The target was the heavy-metal-associated domain-containing protein from Pelotomaculum.

Target sequence: MDYLMHFKVEGLHDTDKVAMIKKELHTLQGVKDVQITGVDRVSITYDSTKVIPSQLTYLMRKLGVKTHSG

Starting nanobody, numbered sequentially along the chain: QVQLVESGGGLVQTGGSLRLSCAASGRTDSIPSTGWFRQAPGKEREFVSSIEFSGDIEFYANSVKGRFTISRDNAKNTVYLQMNSLKAEDTAVYYCAAQEKDIFGPLLEEGADYWGQGTQVTVSS

Backbone model:
Amino acid sequence: MDYLMHFKVEGLHDTDKVAMIKKELHTLQGVKDVQITGVDRVSITYDSTKVIPSQLTYLMRKLGVKTHSG
Amino acid sequence: QVQLVESGGGLVQTGGSLRLSCAASGRTDSIPSTGWFRQAPGKEREFVSSIEFSGDIEFYANSVKGRFTISRDNAKNTVYLQMNSLKAEDTAVYYCAAQEKDIFGPLLEEGADYWGQGTQVTVSS
Repeated sequence: MDYLMHFKVEGLHDTDKVAMIKKELHTLQGVKDVQITGVDRVSITYDSTKVIPSQLTYLMRKLGVKTHSG
Repeated sequence: QVQLVESGGGLVQTGGSLRLSCAASGRTDSIPSTGWFRQAPGKEREFVSSIEFSGDIEFYANSVKGRFTISRDNAKNTVYLQMNSLKAEDTAVYYCAAQEKDIFGPLLEEGADYWGQGTQVTVSS
């Protein structure tokens, strides 16, 4: 079953960092698509049988992505 | 205790739009996740969308991606589902649901502690 997760984040202004985040998220089995729009939104389409939301946010946090809700 | 009341359902043509509202009342200050499920005749109830209390994290079923948008107004204790580009397969009773436990992820049916009565959405050509 595929879900779309929209994750509002504090600004992603560095294009190299944006590219790295997309690349690293795609290394997780089950991540099907990653889009970053408006410098403050990460949208991830994922297979819930292969990856869970906490894995996605953990990886983003390790890459320096900041959120309101943590 | 929390009560959930849906509104905004109705009859609409294919390609049309509707906005559903879920007004929460009671002890709403600690509800971390609120969302929408739908049930078409003869089908199991399925997840549509959910939103965290902060408003920063939204989840969507793949079938509604790009067409539906969930949002919340914490001042009004209300969650909205903006439904655009409606299709016949979107016809269902839409239920608002809320989860009292702070579990990260899309709102799961088995984790929903509160349910509304449902509002009918009918999409016709």

All structures and binding effects described here were computed, and none was measured.

## Mutant 1: I57W

I57W, in the binder's CDR2, was predicted to destabilize the complex severely. The isoleucine had packed against M5 and F7 on a target strand, and with tryptophan no reliable binding mode emerged. The indole was probably too bulky for a spot that suited a compact, branched side chain.

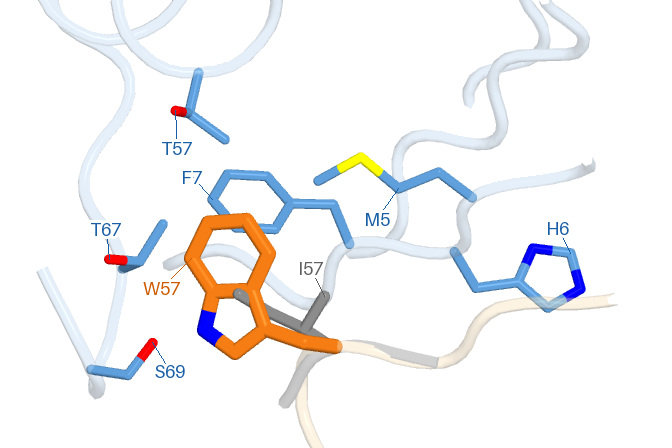
I57W overlaid on the earlier pose near M5 and F7, with the old side chain gray, the new one orange and target residues blue. Only one of the repeated predictions is pictured each time, with dashes for its possible hydrogen bonds; the discussion ignores those that don't recur across predictions.

## Mutant 2: E58R

With E58R, also in CDR2, predicted affinity decreased sharply. The glutamate had paired its backbone with the target's H6, packed against that residue and formed a salt bridge with the target's R41. The mutant could not be placed with confidence. Facing R41 with another positive charge may have contributed.

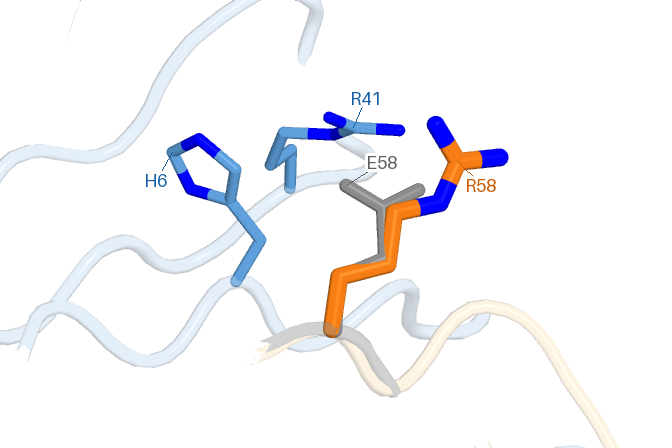
E58R superimposed on the earlier pose, with target H6 and R41.

## Mutant 3: P106K

The CDR3 replacement P106K was far inferior by the score. Proline had rested against the target's Y3, whereas lysine left the docking uncertain. A rigid, nonpolar ring suits an aromatic neighbor, and a flexible, charged chain plausibly sacrificed both that fit and the shape of the loop.

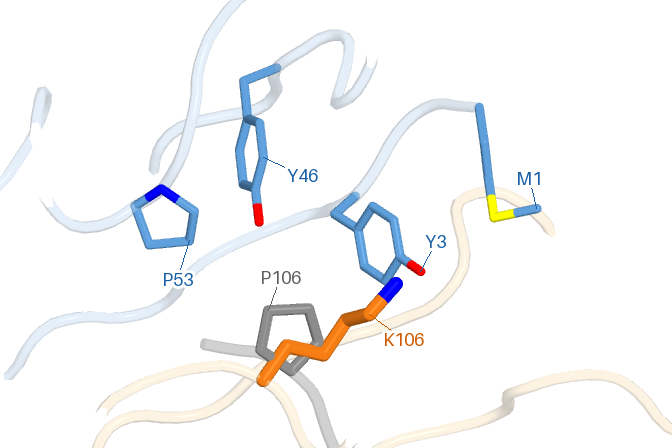
P106K placed on the earlier pose beside target Y3, Y46 and P53.

## Mutant 4: D56G

Computed binding went down steeply with D56G in CDR2. The aspartate had made a backbone hydrogen bond with the target's K8 and packed against K8 and H68. Glycine gave no dependable pose. It can make the same backbone bond in principle, so the missing side chain or the added flexibility was the likelier cause.

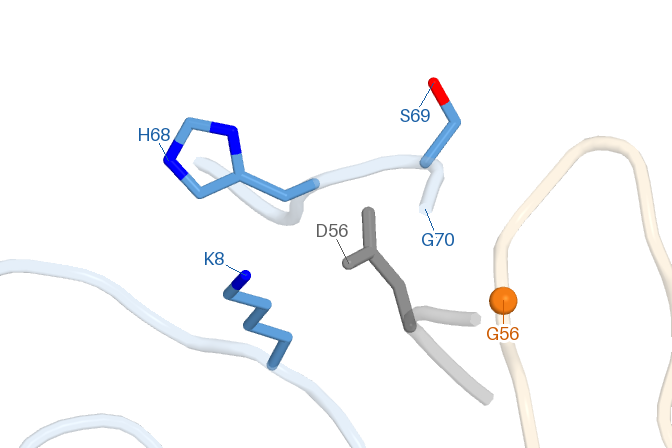
D56G with target K8, H68, S69 and G70.

## Mutant 5: D56T

D56T was predicted to weaken binding. Threonine preserved the backbone bond to the target's K8 and the packing on K8 and H68, so the contacts did not explain the decline. Losing a negative charge near the lysine was one possibility.

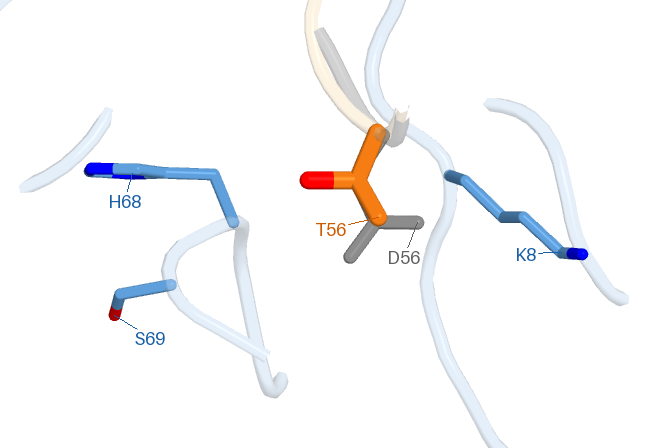
D56T beside target K8, H68 and S69.

## Mutant 6: F104Y

F104Y, in CDR3, lowered predicted affinity. Phenylalanine had bridged the target's strand residue M5 and its helix residues P53, S54 and T57. Tyrosine stayed on the helix and hydrogen-bonded to T57, but lost M5. The new bond apparently did not repay the cost of accommodating a larger ring substituent.

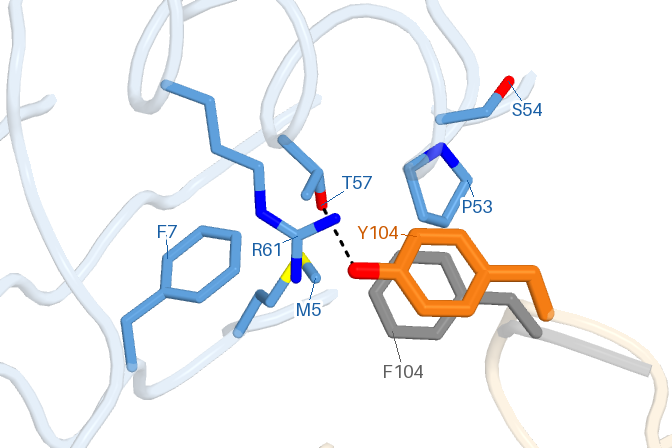
F104Y among target M5, P53, S54 and T57.

## Mutant 7: L108P

L108P, further along CDR3, was predicted to stabilize the complex, and this mutant became the incumbent. Neither leucine nor proline made a lasting contact with the target. Elsewhere, the binder's D56 gained a hydrogen bond to the target's S69 and stopped packing on H68. Proline restricts the backbone and may have steadied CDR3, although the contacts could not establish that.

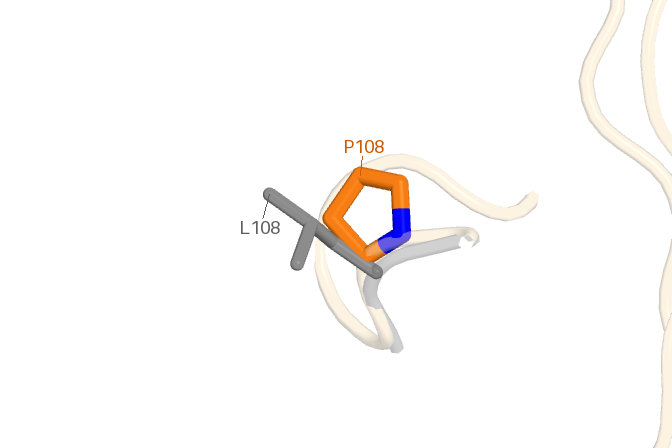
L108P, with no target residue near enough to be drawn.

## Mutant 8: F59Y

Added to the L108P incumbent, the CDR2 replacement F59Y was predicted to weaken binding greatly. Tyrosine packed on the target's M5 and P53 just as phenylalanine had, but the binder's E58 lost its packing on H6, and F104 lost M5. The hydroxyl probably fitted poorly in this nonpolar patch and disturbed its neighbors.

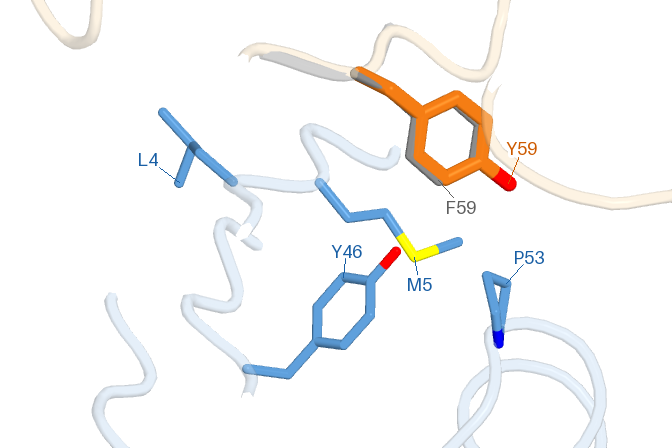
F59Y with target L4, M5, Y46 and P53.

## Mutant 9: E58A

E58A was much inferior to the incumbent by the score. There, the glutamate had paired with and packed on the target's H6, and alanine yielded no trustworthy pose. Since a small neutral residue also fared badly, repulsion from the target's R41 could not be the whole story at this position. The glutamate side chain itself seemed to matter.

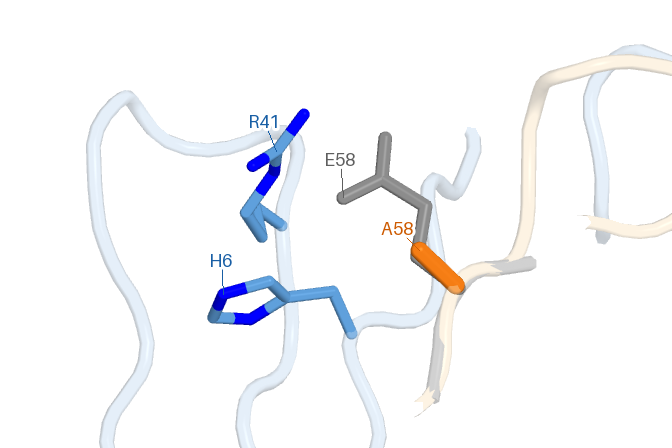
E58A overlaid on the earlier pose, next to target H6 and R41.

## Mutant 10: F104W

F104W caused a large decrease in predicted affinity. Tryptophan touched only the target's S54, giving up phenylalanine's contacts with M5, P53 and T57. The larger ring system apparently could not settle between the strand and the helix.

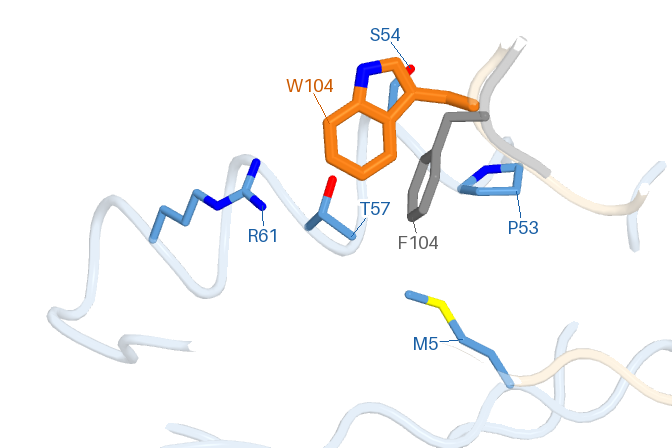
F104W near target M5, P53, S54 and T57.

## Mutant 11: F104H

F104H left computed binding essentially unchanged, and the incumbent was retained. Histidine kept the target's P53 and S54, lost M5, and exchanged packing on T57 for a hydrogen bond, while the binder's D56 regained H68. Tyrosine had made similar contacts yet fared worse, which suggested that size mattered more here than polarity or contact with M5.

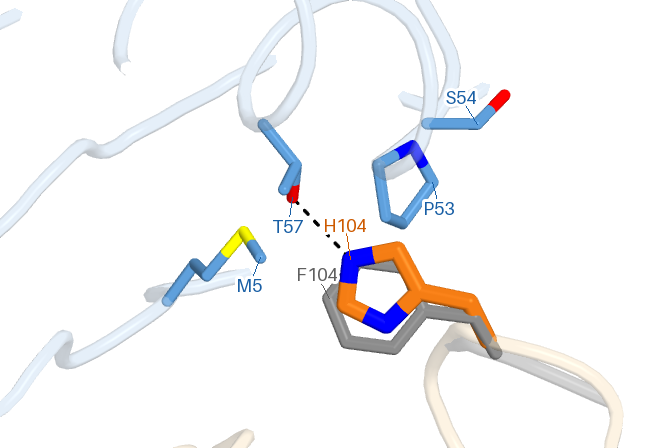
F104H facing target M5, P53, S54 and T57.

## Mutant 12: E58N

E58N was predicted to destabilize the complex markedly. Asparagine held the backbone bond to the target's H6 but no longer packed against it. Nearby, the binder's D56 lost its hydrogen bonds to S69, and I57 left M5 and picked up S69. A shorter, neutral side chain seemed unable to keep this stretch of CDR2 seated, even with the backbone pairing intact.

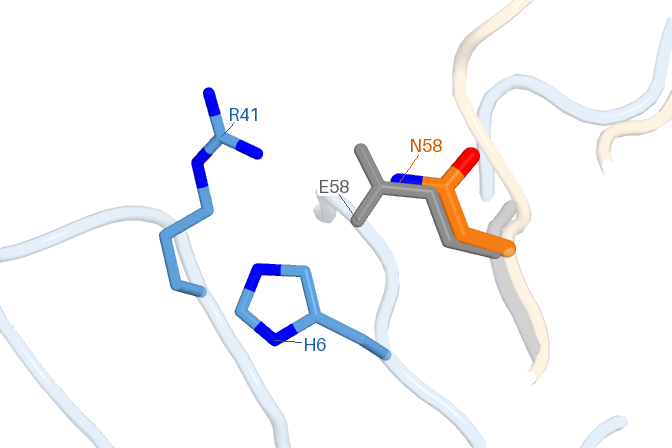
E58N alongside target H6 and R41.

## Mutant 13: P106M

Computed binding went down with P106M. Methionine kept the contact with the target's Y3 and also reached P53. However, the binder lost hydrogen bonds from D56 to S69 and from framework K65 to T45, along with the packing of F104 on M5. Nonpolar character alone was thus not enough, perhaps because proline also set the conformation of the loop.

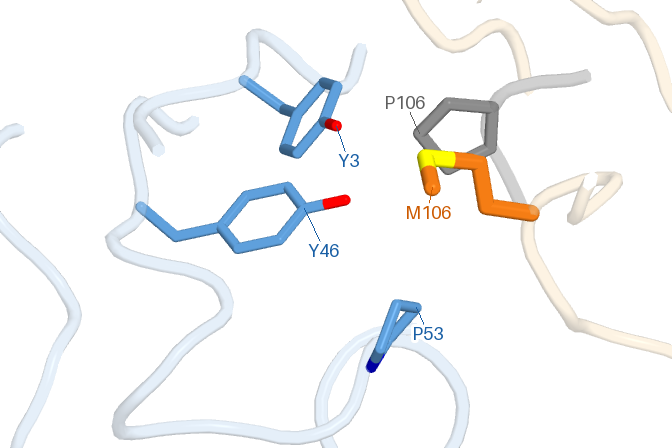
P106M with target Y3, Y46 and P53.

## Mutant 14: D56Q

D56Q was inferior by the score. Glutamine retained the backbone bond and packing with the target's K8 and added packing on H68, but lacked the aspartate's hydrogen bonds to the side chain and backbone of S69. Together with glycine and threonine, it pointed to a preference for a short, acidic residue here.

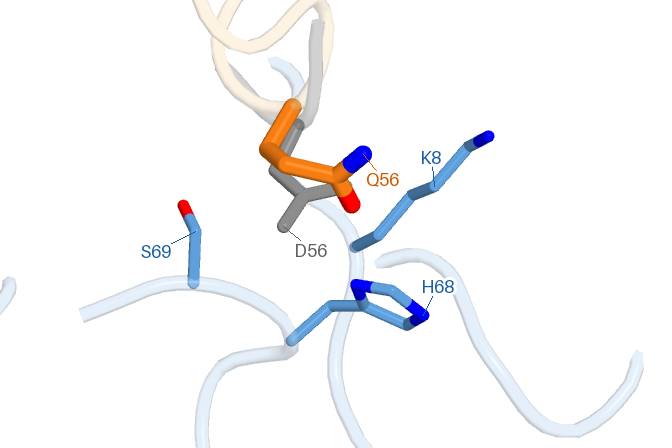
D56Q near target K8, H68 and S69.

## Mutant 15: P106R

P106R was predicted to weaken binding substantially. Arginine still packed on the target's Y3, and the binder's D56 gained packing and a hydrogen bond at H68. Meanwhile, the binder's K65 lost its bond to T45, and F104 came away from M5 and T57. As with lysine, a long cationic chain seemed a worse substitute for proline than neutral methionine.

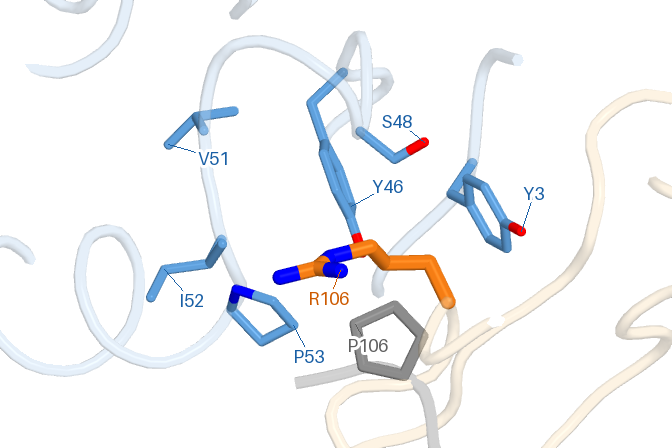
P106R with the old binder laid onto the new pose, near target Y3, Y46 and P53.

## Mutant 16: F104Y with P108

F104Y, this time on the L108P background, sharply decreased predicted affinity. Of phenylalanine's partners on the target, tyrosine kept only S54, as tryptophan had, and the earlier hydrogen bond to T57 did not form. If P108 had stiffened the loop, it may have left less freedom to accommodate an oversized residue.

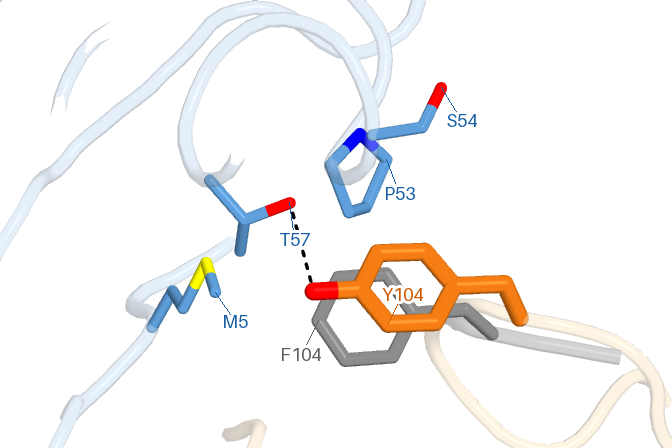
F104Y shown against target M5, P53, S54 and T57.

## Mutant 17: F104L

F104L was predicted to strengthen binding and joined L108P in the incumbent. Leucine packed only on the target's P53, releasing M5, S54 and T57, and the binder's framework N62 lost its backbone bond with D2. These losses did not account for the gain. The series suggested that a smaller nonpolar side chain fitted more comfortably, since histidine was tolerated and everything larger than phenylalanine was disfavored.

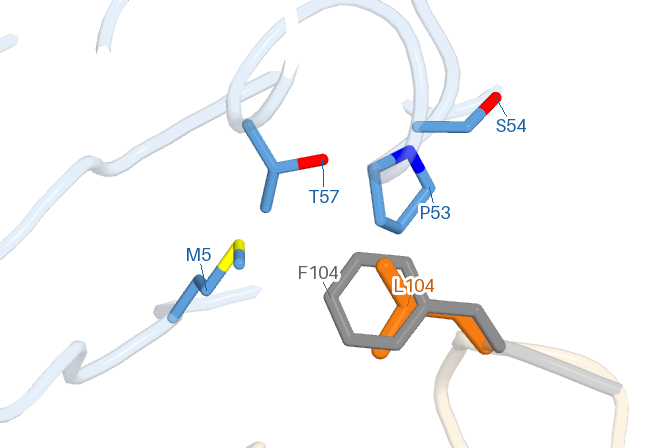
F104L beside target M5, P53, S54 and T57.

## Mutant 18: G55E

With G55E in CDR2, computed binding went up again, and the replacement was kept. Glycine had only grazed the target's K8, whereas glutamate packed on and hydrogen-bonded to T67 in the C-terminal loop. The binder's D56 traded its bonds to the backbones of K8 and S69 for one to the backbone of G70, and framework Y60 stopped packing on H6. The new side chain probably anchored CDR2 to the target's tail well enough to outweigh those losses.

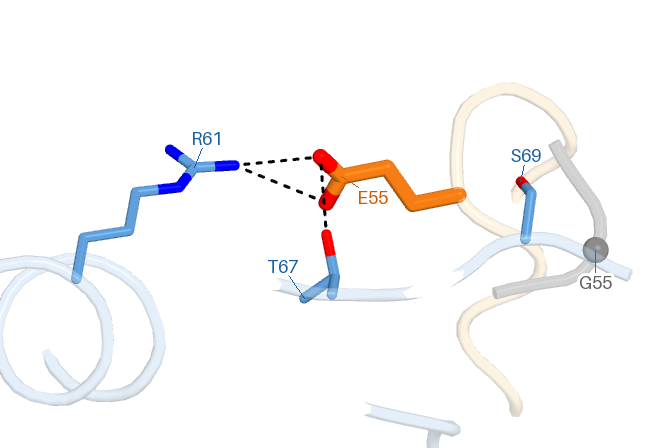
G55E with the old binder laid onto the new pose, near target R61, T67 and S69.

## What the target wanted

The best design was G55E/F104L/L108P. It was far superior to the starting nanobody by the score, and its interface was predicted with confidence.

Final sequence: QVQLVESGGGLVQTGGSLRLSCAASGRTDSIPSTGWFRQAPGKEREFVSSIEFSEDIEFYANSVKGRFTISRDNAKNTVYLQMNSLKAEDTAVYYCAAQEKDILGPLPEEGADYWGQGTQVTVSS

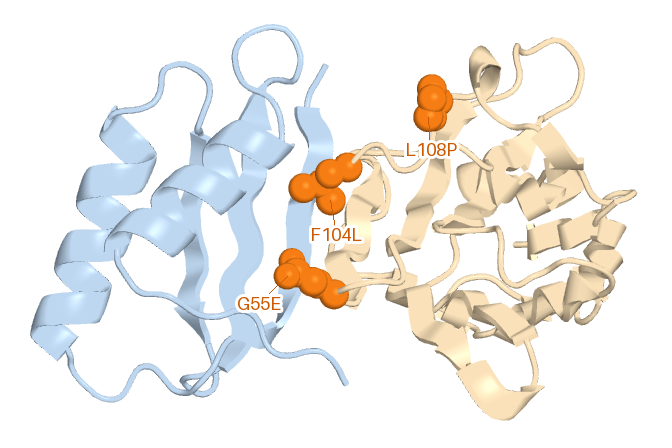
The final complex, with the target pale blue, the binder pale orange and the side chains that differ from the start as orange spheres.

The predictions favored a binder that paired along the target's N-terminal strand, through backbone bonds from binder E58 to H6 and from binder Y60 to L4. Around that pairing, they preferred a compact hydrophobe at binder position 57 against M5 and F7, and phenylalanine at 59 against M5 and P53. The framework also contributed, with F47 on Y3, N62 on D2, and K65 on L4 and T45, although those positions were never varied.

In CDR2, acidic side chains were favored: glutamate at 55 for the target's T67, aspartate at 56 for its C-terminus, and glutamate at 58 against H6. In CDR3, the predictions preferred leucine at 104 on the target's P53, proline at 106 on its Y3, and proline at 108, which made no steady contact.

They argued against extra bulk at binder positions 57 and 104, a hydroxyl at 59, removing the acid at 56 or 58, and flexible chains at 106, especially cationic ones. A larger contact footprint was no guarantee of higher predicted affinity, and fit appeared to count for more.